# Reshaping a minibinder against a DUF6273 protein

The target was a DUF6273 domain-containing protein from Succinimonas sp., possibly a single domain of it.

Target sequence: MAVSDIKECAYSSEAEAELFGYREGTYVELGRYYQESPREKSPVSWLVLKRLPGKALLLSRDVLDCHMVADGSAYWIHSDIRSWLNSAFSQEMFIEEERKRMCYTALDYNGNPEYENSGGRICRNRVFLLNYREIMEYLPRPESRKCQPTPYARLKGVQVSADESFGGKGYCWWWLRNVGADYCHAMFVDAYGFPDTAGSPGDARSLGVRPALWLKTRD

Starting binder sequence: MKIIDFNSIRYLLLEVDSEEEIEEALEEGVEEAEELLKDPEVVKVTIIIKIKGEDDLIRLLVKRRRR

Predicted complex (target, then binder):
């Protein structure tokens, strides 16, 4: 059997990881960003959330920045955060070679599990935010959803819980791409790891940005 | 009972000694949440209950009543 035939076979998640790296539950580095300091970039760490043949879903380990969803419609396709993630943010964090490795992903399910709203049209992006279904599937326990902001993200405005007794200390609120109770609200995960389906006004400036992307792994 | 502020949201944190106390704590928590919601600056209250010595949390969302 030729080497090329082996590479064309369908593989399990474990086989993909052994051959091409990016094992689920491990951390990898991709891109550089301001984290400990607003003046110097450092390598960004990403959790491998899901492994599929030829690609891996990456979620930033930390909340990396602070940005509103929108100063109007919080539908993902029209949101300021979507535009910013795929323009200034992406150009600041990644070099061109890294961006070329990113899948151009159709982002389904921008709607809401509690309120009747489809969340607008499906669109394609390289960098995005997780949706409600993704966090419930890939981060099924509240503890796994809790996330700390970097010092840079905190400087940019991300609020942190000071509560020690319920395990919130040091954790923050971070956006999802789903629309909230109406088109001006967006869903988020709170400092205790619970998704809030009613959401927060999309122009709020105290919630963090925790980016996600699909990365090609067979290059 | 502790209250954490996040924008227009209040997190009402309730600790109980045992699983048997959860229902009573929820009833008291909902009453307190309704009082918090009388403030027009408060849009919703998230009640989180913890049993002493356990890490698991129980969550209930209380929103402003619609007219």
């Amino acid at each position: 059997m030729a080497v090329s035939d082996i590479k064309e076979c369908a593989y399990s998640s474990e086989a993909e990881a052994e051959l091409f790296g990016y094992r689920e539950g491990t951390y990898v580095e991709l891109g550089r960003y301001y984290q400990e300091s607003p003046r110097e970039k450092s390598p960004v760490s990403w959790l491998v959330l899901k492994r599929l043949p030829g690609k891996a879903l990456l979620l930033s380990r930390d909340v990396l920045d602070c940005h509103m969803v929108a100063d109007g419609s919080a539908y993902w396709i029209h949101s300021d955060i979507r535009s910013w993630l795929n323009s200034a943010f992406s150009q600041e964090m990644f070099i061109e070679e890294e961006r070329k490795r990113m899948c151009y992903t159709a982002l389904d399910y921008n709607g809401n599990p509690e309120y009747e709203n489809s969340g607008g049209r499906i669109c394609r992006n390289r960098v995005f935010l997780l949706n409600y279904r993704e966090i419930m599937e890939y981060l099924p326990r509240p503890e796994s959803r809790k996330c700390q902001p970097t010092p840079y993200a905190r400087l940019k405005g991300v609020q942190v819980s000071a509560d020690e007794s319920f395990g919130g200390k040091g954790y923050c609120w971070w956006w999802l791409r789903n629309v909230g109770a109406d088109y001006c609200h967006a869903m988020f995960v709170d400092a205790y790891g619970f998704p809030d389906t009613a959401g927060s006004p999309g122009d709020a400036r105290s919630l963090g940005v925790r980016p996600a992307l699909w990365l090609k792994t067979r290059d | 009972m502790k209250i954490i502020d996040f924008n227009s949201i209040r997190y009402l944190l309730l600790e109980v000694d045992s699983e048997e106390e959860i229902e009573e704590a929820l009833e008291e928590g909902v009453e307190e949440a309704e009082e918090l919601l009388k403030d027009p600056e408060v849009v919703k209250v998230t009640i989180i209950i913890k049993i002493k010595g356990e890490d698991d949390l129980i969550r209930l969302l209380v929103k402003r009543r619609r007219r």

All structures and binding outcomes described here were predicted by computation, and none was measured in an experiment.

## The binder's aromatic residues beside target W173

The first mutant combined Y11F and K50E, and it ranked far worse than the starting binder. Y11, on the binder's second strand, had hydrogen-bonded to target W173 and D190 while resting against them and Y192. Phenylalanine keeps the ring but lacks the hydroxyl for those bonds. Likewise, glutamate could not donate the hydrogen bond that binder K50 had made to the backbone of target S165. No reliable complex emerged, and the starting binder remained the parent sequence.

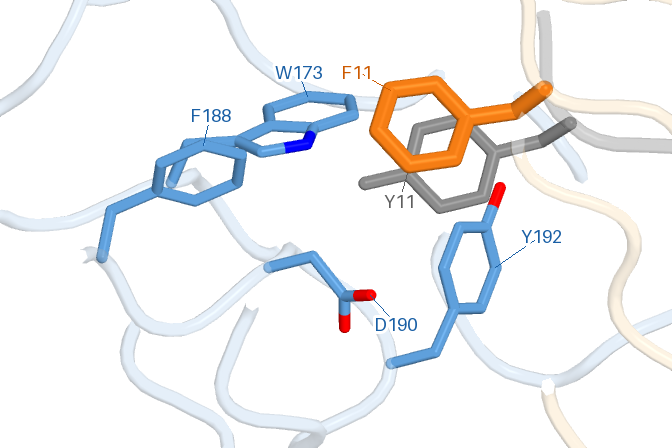
Binder substitution Y11F, with the old side chain in gray, the new one in orange, and target W173, F188, D190 and Y192 in blue. Here and below, any dashes link polar atoms that lie close in one sampled model; the text goes by what most predictions agree on, which may be fewer bonds.

With F6W and L13Y, predicted affinity decreased sharply. Binder F6, on the first strand, had nestled against target Q159, W173 and L207, and binder L13 against target D163, F166 and Y192. Both substitutions added bulk, so crowding was plausible, but the binder's placement was too uncertain to show it.

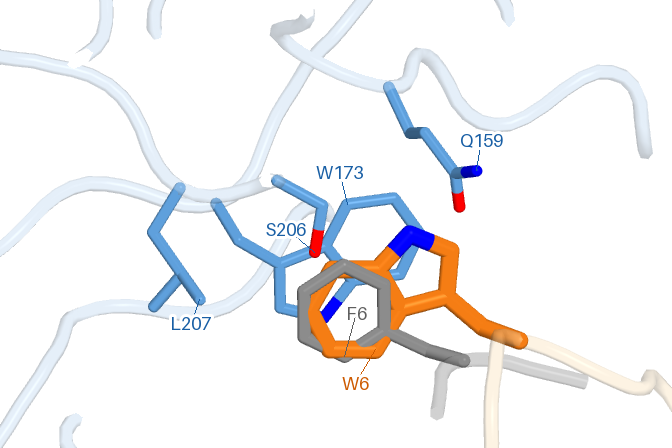
Binder substitution F6W beside target Q159, W173, S206 and L207.

A mutant carrying F6H, E15K and K44L was predicted to bind far worse. Histidine kept the neighbors of F6 and added a hydrogen bond to target Q159, while binder position 15 only grazed the target with either charge. On the third strand, K44L removed a salt bridge to target D196 and a hydrogen bond to the G199 backbone. Those losses, or a more polar ring beside target W173 and L207, may have been responsible.

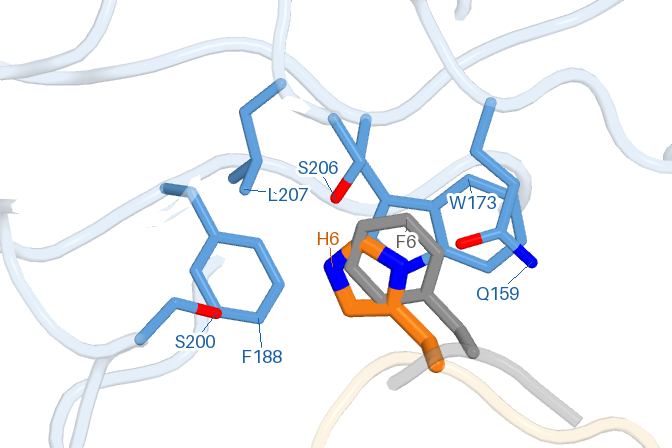
Binder substitution F6H among target Q159, W173, F188, S200, S206 and L207.

## The rim near target E114 and the patch around target F166

The modelled interaction got stronger with L14I and K63L. Binder position 14 only brushed target F166, before and after. K63, on the fourth strand, had formed a salt bridge with target E114 and a hydrogen bond with Y115, whereas leucine found no lasting partner. The contacts did not explain the gain, although exposed salt bridges often contribute little because water competes for both charges. Both substitutions entered the parent sequence.

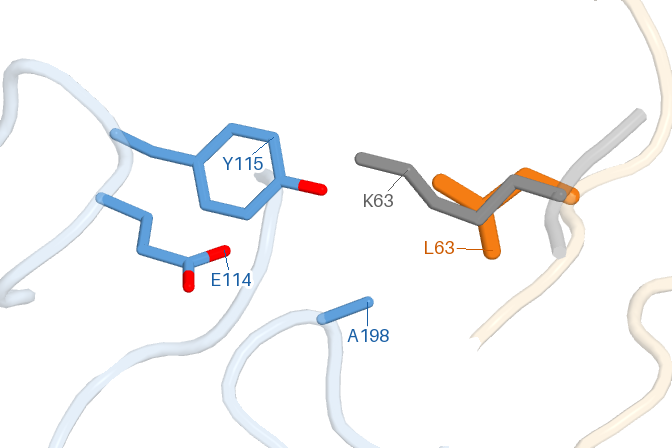
Binder substitution K63L near target E114, Y115 and A198.

Together, Y11W, L13F and I48V ranked far worse than this new parent sequence. Binder I48, on the third strand, had lain on an aromatic patch formed by target F166, Y192 and F194. Valine offered that patch less surface, while the other substitutions enlarged the second strand's side chains and removed the Y11 hydroxyl. With no dependable bound structure, any of these could have been the cause.

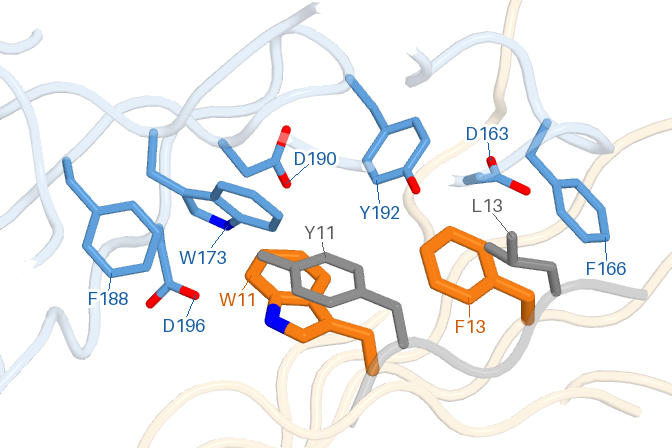
Binder substitutions Y11W and L13F, with target residues including F166, W173, D190 and Y192.

Pairing N7L with L61Q left predicted affinity about the same. In a binder loop, N7 gave up its hydrogen bond to target S206 for leucine's glancing contacts with S200, A204, S206 and L207. On the fourth strand, Q61 gained a hydrogen bond to target D196, while binder L57 lost contact with target Y192. Gains and losses may have cancelled, and the parent sequence was unchanged.

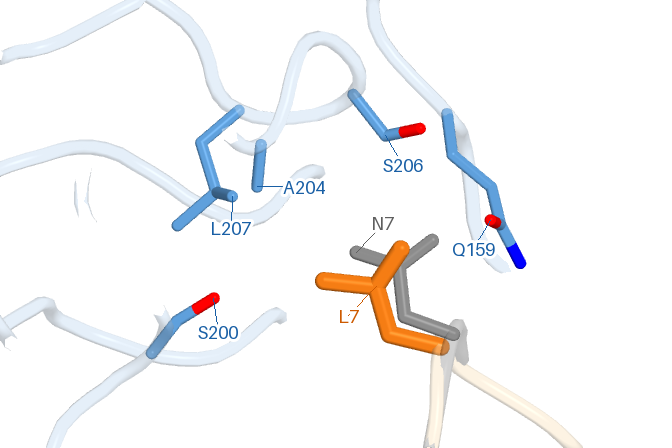
Binder substitution N7L beside target Q159, S200, A204, S206 and L207.

When L61Q came with I48L instead, predicted affinity increased. Binder Q61 again hydrogen-bonded to target D196, where leucine had made no stable contact. Binder L48 covered the same aromatic patch as isoleucine, and binder K50 lost its bond to the target S165 backbone. The new polar contact, a better fit from leucine's different branching, or both could have helped. The pair was carried forward.

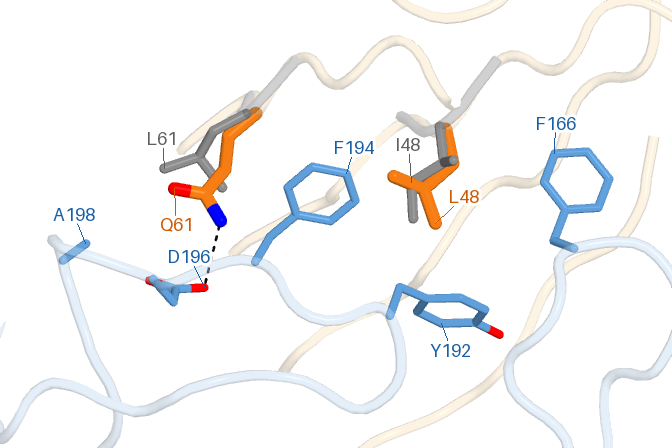
Binder substitutions I48L and L61Q facing target F166, Y192, F194, D196 and A198.

## The binder's first strand and its L57 loop

The combination of I4L, Y11K and L57T made the modelled interaction much weaker. In the parent sequence, I4 leaned on target D163, and L57 by now touched target F166, Y192 and F194. Lysine might in principle have paired with target D190, but it lacked the flat ring of Y11, and threonine offered less nonpolar surface than L57. These remained inferences, since the mutant could not be placed reliably.

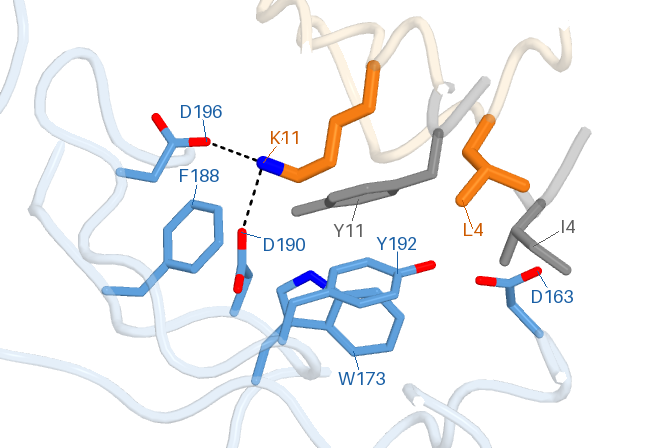
Binder substitutions Y11K and I4L, with target residues including D163, W173, D190 and Y192.

The F6A and L57Q mutant ranked far worse. Binder A6 reached only target W173, losing Q159 and L207, and binder Q57 kept only target F166. Binder I4, N7 and L48 also lost contacts. New ones appeared, including binder I9 against target S200, but apparently could not make up for the thinner hydrophobic packing at both sites.

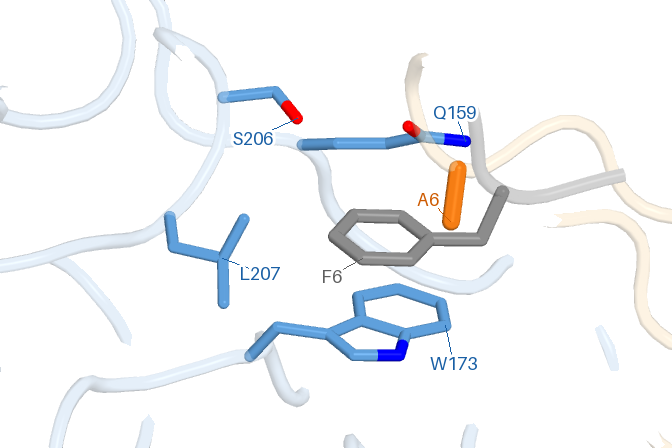
Binder substitution F6A next to target Q159, W173, S206 and L207.

Predicted affinity decreased with D5S and L57Y. Binder position 5 kept its hydrogen bond to target Q159, as might be expected of a bond made through the backbone. Binder Y57 hydrogen-bonded to the backbone of target F166 and lay against F166 and F194, but no longer against Y192. Leucine may have fitted among these rings better than a rigid tyrosine, though D5S could also have contributed.

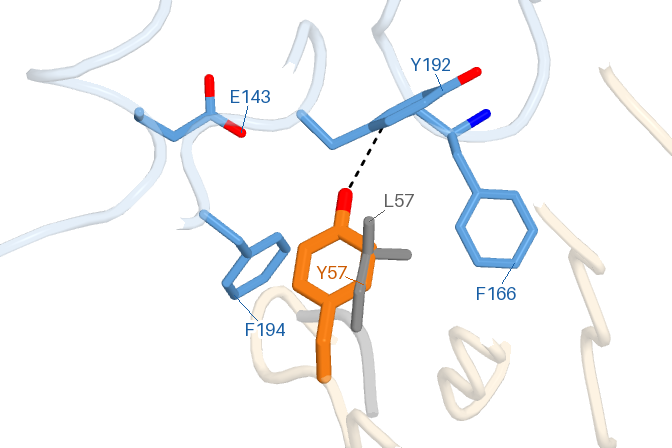
Binder substitution L57Y near target E143, F166, Y192 and F194.

Combining F6Y with the reversion L63K gave a mutant predicted to bind worse. Binder Y6 kept the ring's packing and added hydrogen bonds to target S206, while K63 recovered its bonds to target E114 and Y115. Elsewhere, however, binder D5 and R59 lost their hydrogen bonds to target Q159 and P195, respectively, and binder L13 left target D163. The new polar contacts may have come at the expense of the wider fit.

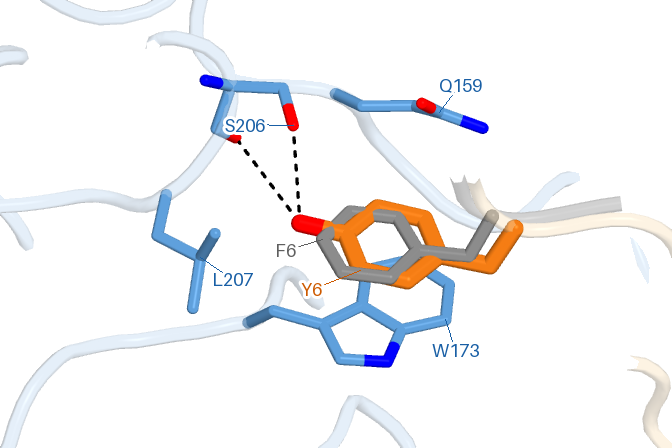
Binder substitution F6Y alongside target Q159, W173, S206 and L207.

## Binder position 48 and the polar edges of the interface

L13A with the reversion L48I weakened the modelled interaction. The short A13 still touched target F166 but not D163, and I48 met target F166 and Y192 but missed F194. Binder L57 also slipped off target F166, suggesting looser coverage of the whole aromatic patch. Isoleucine had reached F194 in the starting binder, so its fit seemed to depend on the surrounding residues.

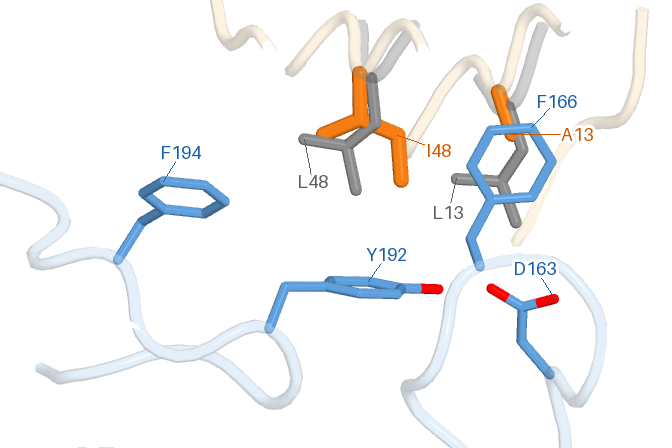
Binder substitutions L48I and L13A opposite target D163, F166, Y192 and F194.

Introducing I14G and L48Y caused a large decrease in predicted affinity, and no trustworthy bound arrangement was found. Binder I14 had hardly touched the target, but glycine tends to destabilize strands and may have loosened the fold. Tyrosine may also have been too large for the space that L48 filled against target F166, Y192 and F194.

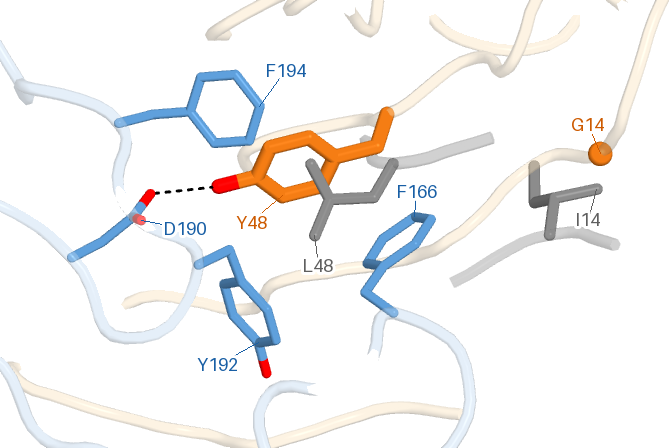
Binder substitutions L48Y and I14G with target F166, D190, Y192 and F194.

A mutant with N7A, L48I and Q61K ranked far worse. Binder A7 could not hydrogen-bond to target S206, and I48 again missed target F194. Binder K61 lost the glutamine's bond to target D196 and formed no lasting salt bridge, despite its opposite charge. Binder R59 also released the target P195 backbone, so the accumulated losses along target F194 to D196 offered a possible explanation.

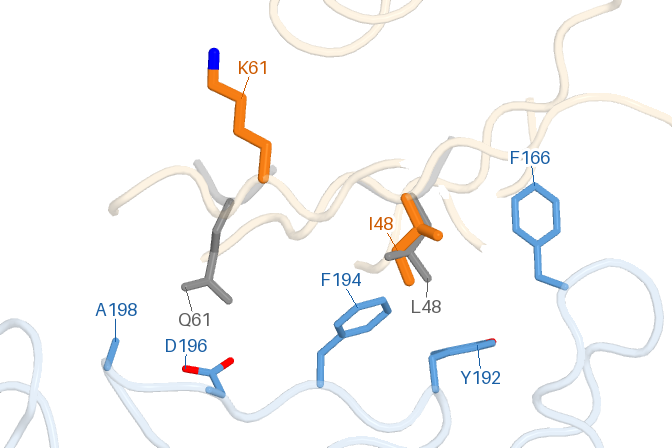
Binder substitutions L48I and Q61K facing target F166, Y192, F194, D196 and A198.

With I4V, N7L and K44S, the binder was predicted to bind better. V4 still rested on target D163, and L7 exchanged the hydrogen bond to target S206 for light contacts in that area. S44 gave up the lysine's bonds to target D196 and G199, and binder L13 lost touch with target D163. These contacts did not account for the improvement, but they suggested that the bonds of N7 and K44 were dispensable here. All three substitutions joined the parent sequence.

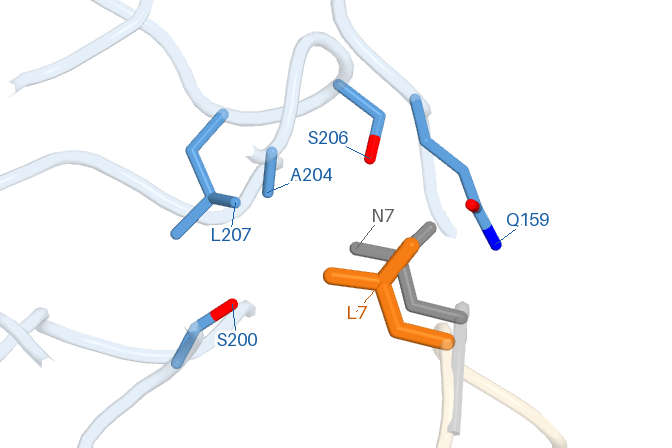
Binder substitution N7L near target Q159, S200, A204, S206 and L207.

The reversion I14L, made together with L48M, ranked worse. Binder position 14 still only skimmed target F166, while M48 kept target F166 and Y192 but lost F194. Target D190 gained a salt bridge with binder R59 and lost its hydrogen bond with binder Y11, and binder L57 parted from target Y192. The flexible methionine may have seated the binder less well, although its effect was not separated from that of I14L. Neither was kept.

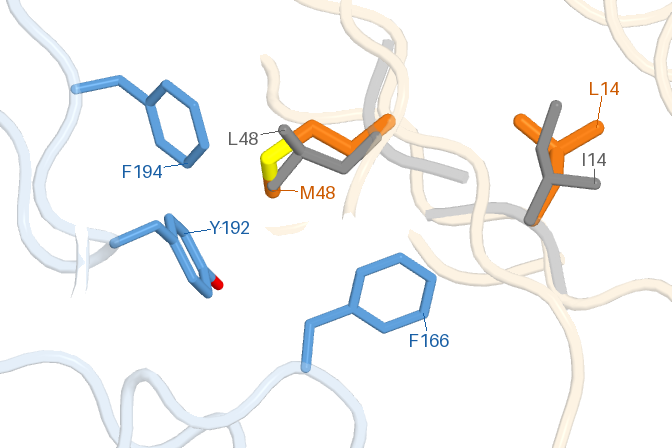
Binder substitutions L48M and I14L beside target F166, Y192 and F194.

## The whole interface

The best design carried I4V, N7L, L14I, K44S, I48L, L61Q and K63L. It ranked far better than the starting binder, and its interface was predicted with confidence.

Final binder sequence: MKIVDFLSIRYLLIEVDSEEEIEEALEEGVEEAEELLKDPEVVSVTILIKIKGEDDLIRLQVLRRRR

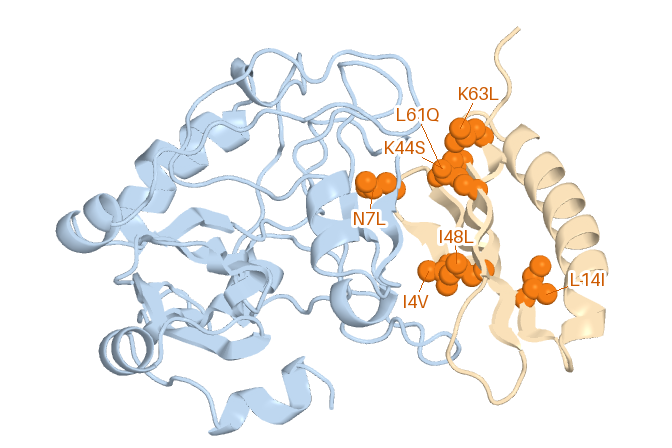
The final complex, with the target in pale blue, the binder in pale orange, and side chains that differ from the start as orange spheres.

The predictions favored a binder with two aromatic anchors: phenylalanine at position 6 against target Q159, W173 and L207, and tyrosine at 11, hydrogen-bonded to target W173 and D190. They favored leucines at binder positions 48 and 57 across target F166, Y192 and F194, flanked by binder L13, K50 and R59. Around this center, binder Q61 hydrogen-bonded to target D196, I9 lay on target F188, the D5 backbone held target Q159, and K2 and V4 met target D163. Salt bridges from binder positions 44 and 63 were not required.

Because substitutions always came in groups, the preference at any single position remained an inference. Taken together, the predictions argued against replacing binder F6 or Y11, and against smaller, aromatic or polar alternatives to the leucines at 13, 48 and 57. They favored preserving that packing over adding a hydrogen bond or salt bridge at its expense.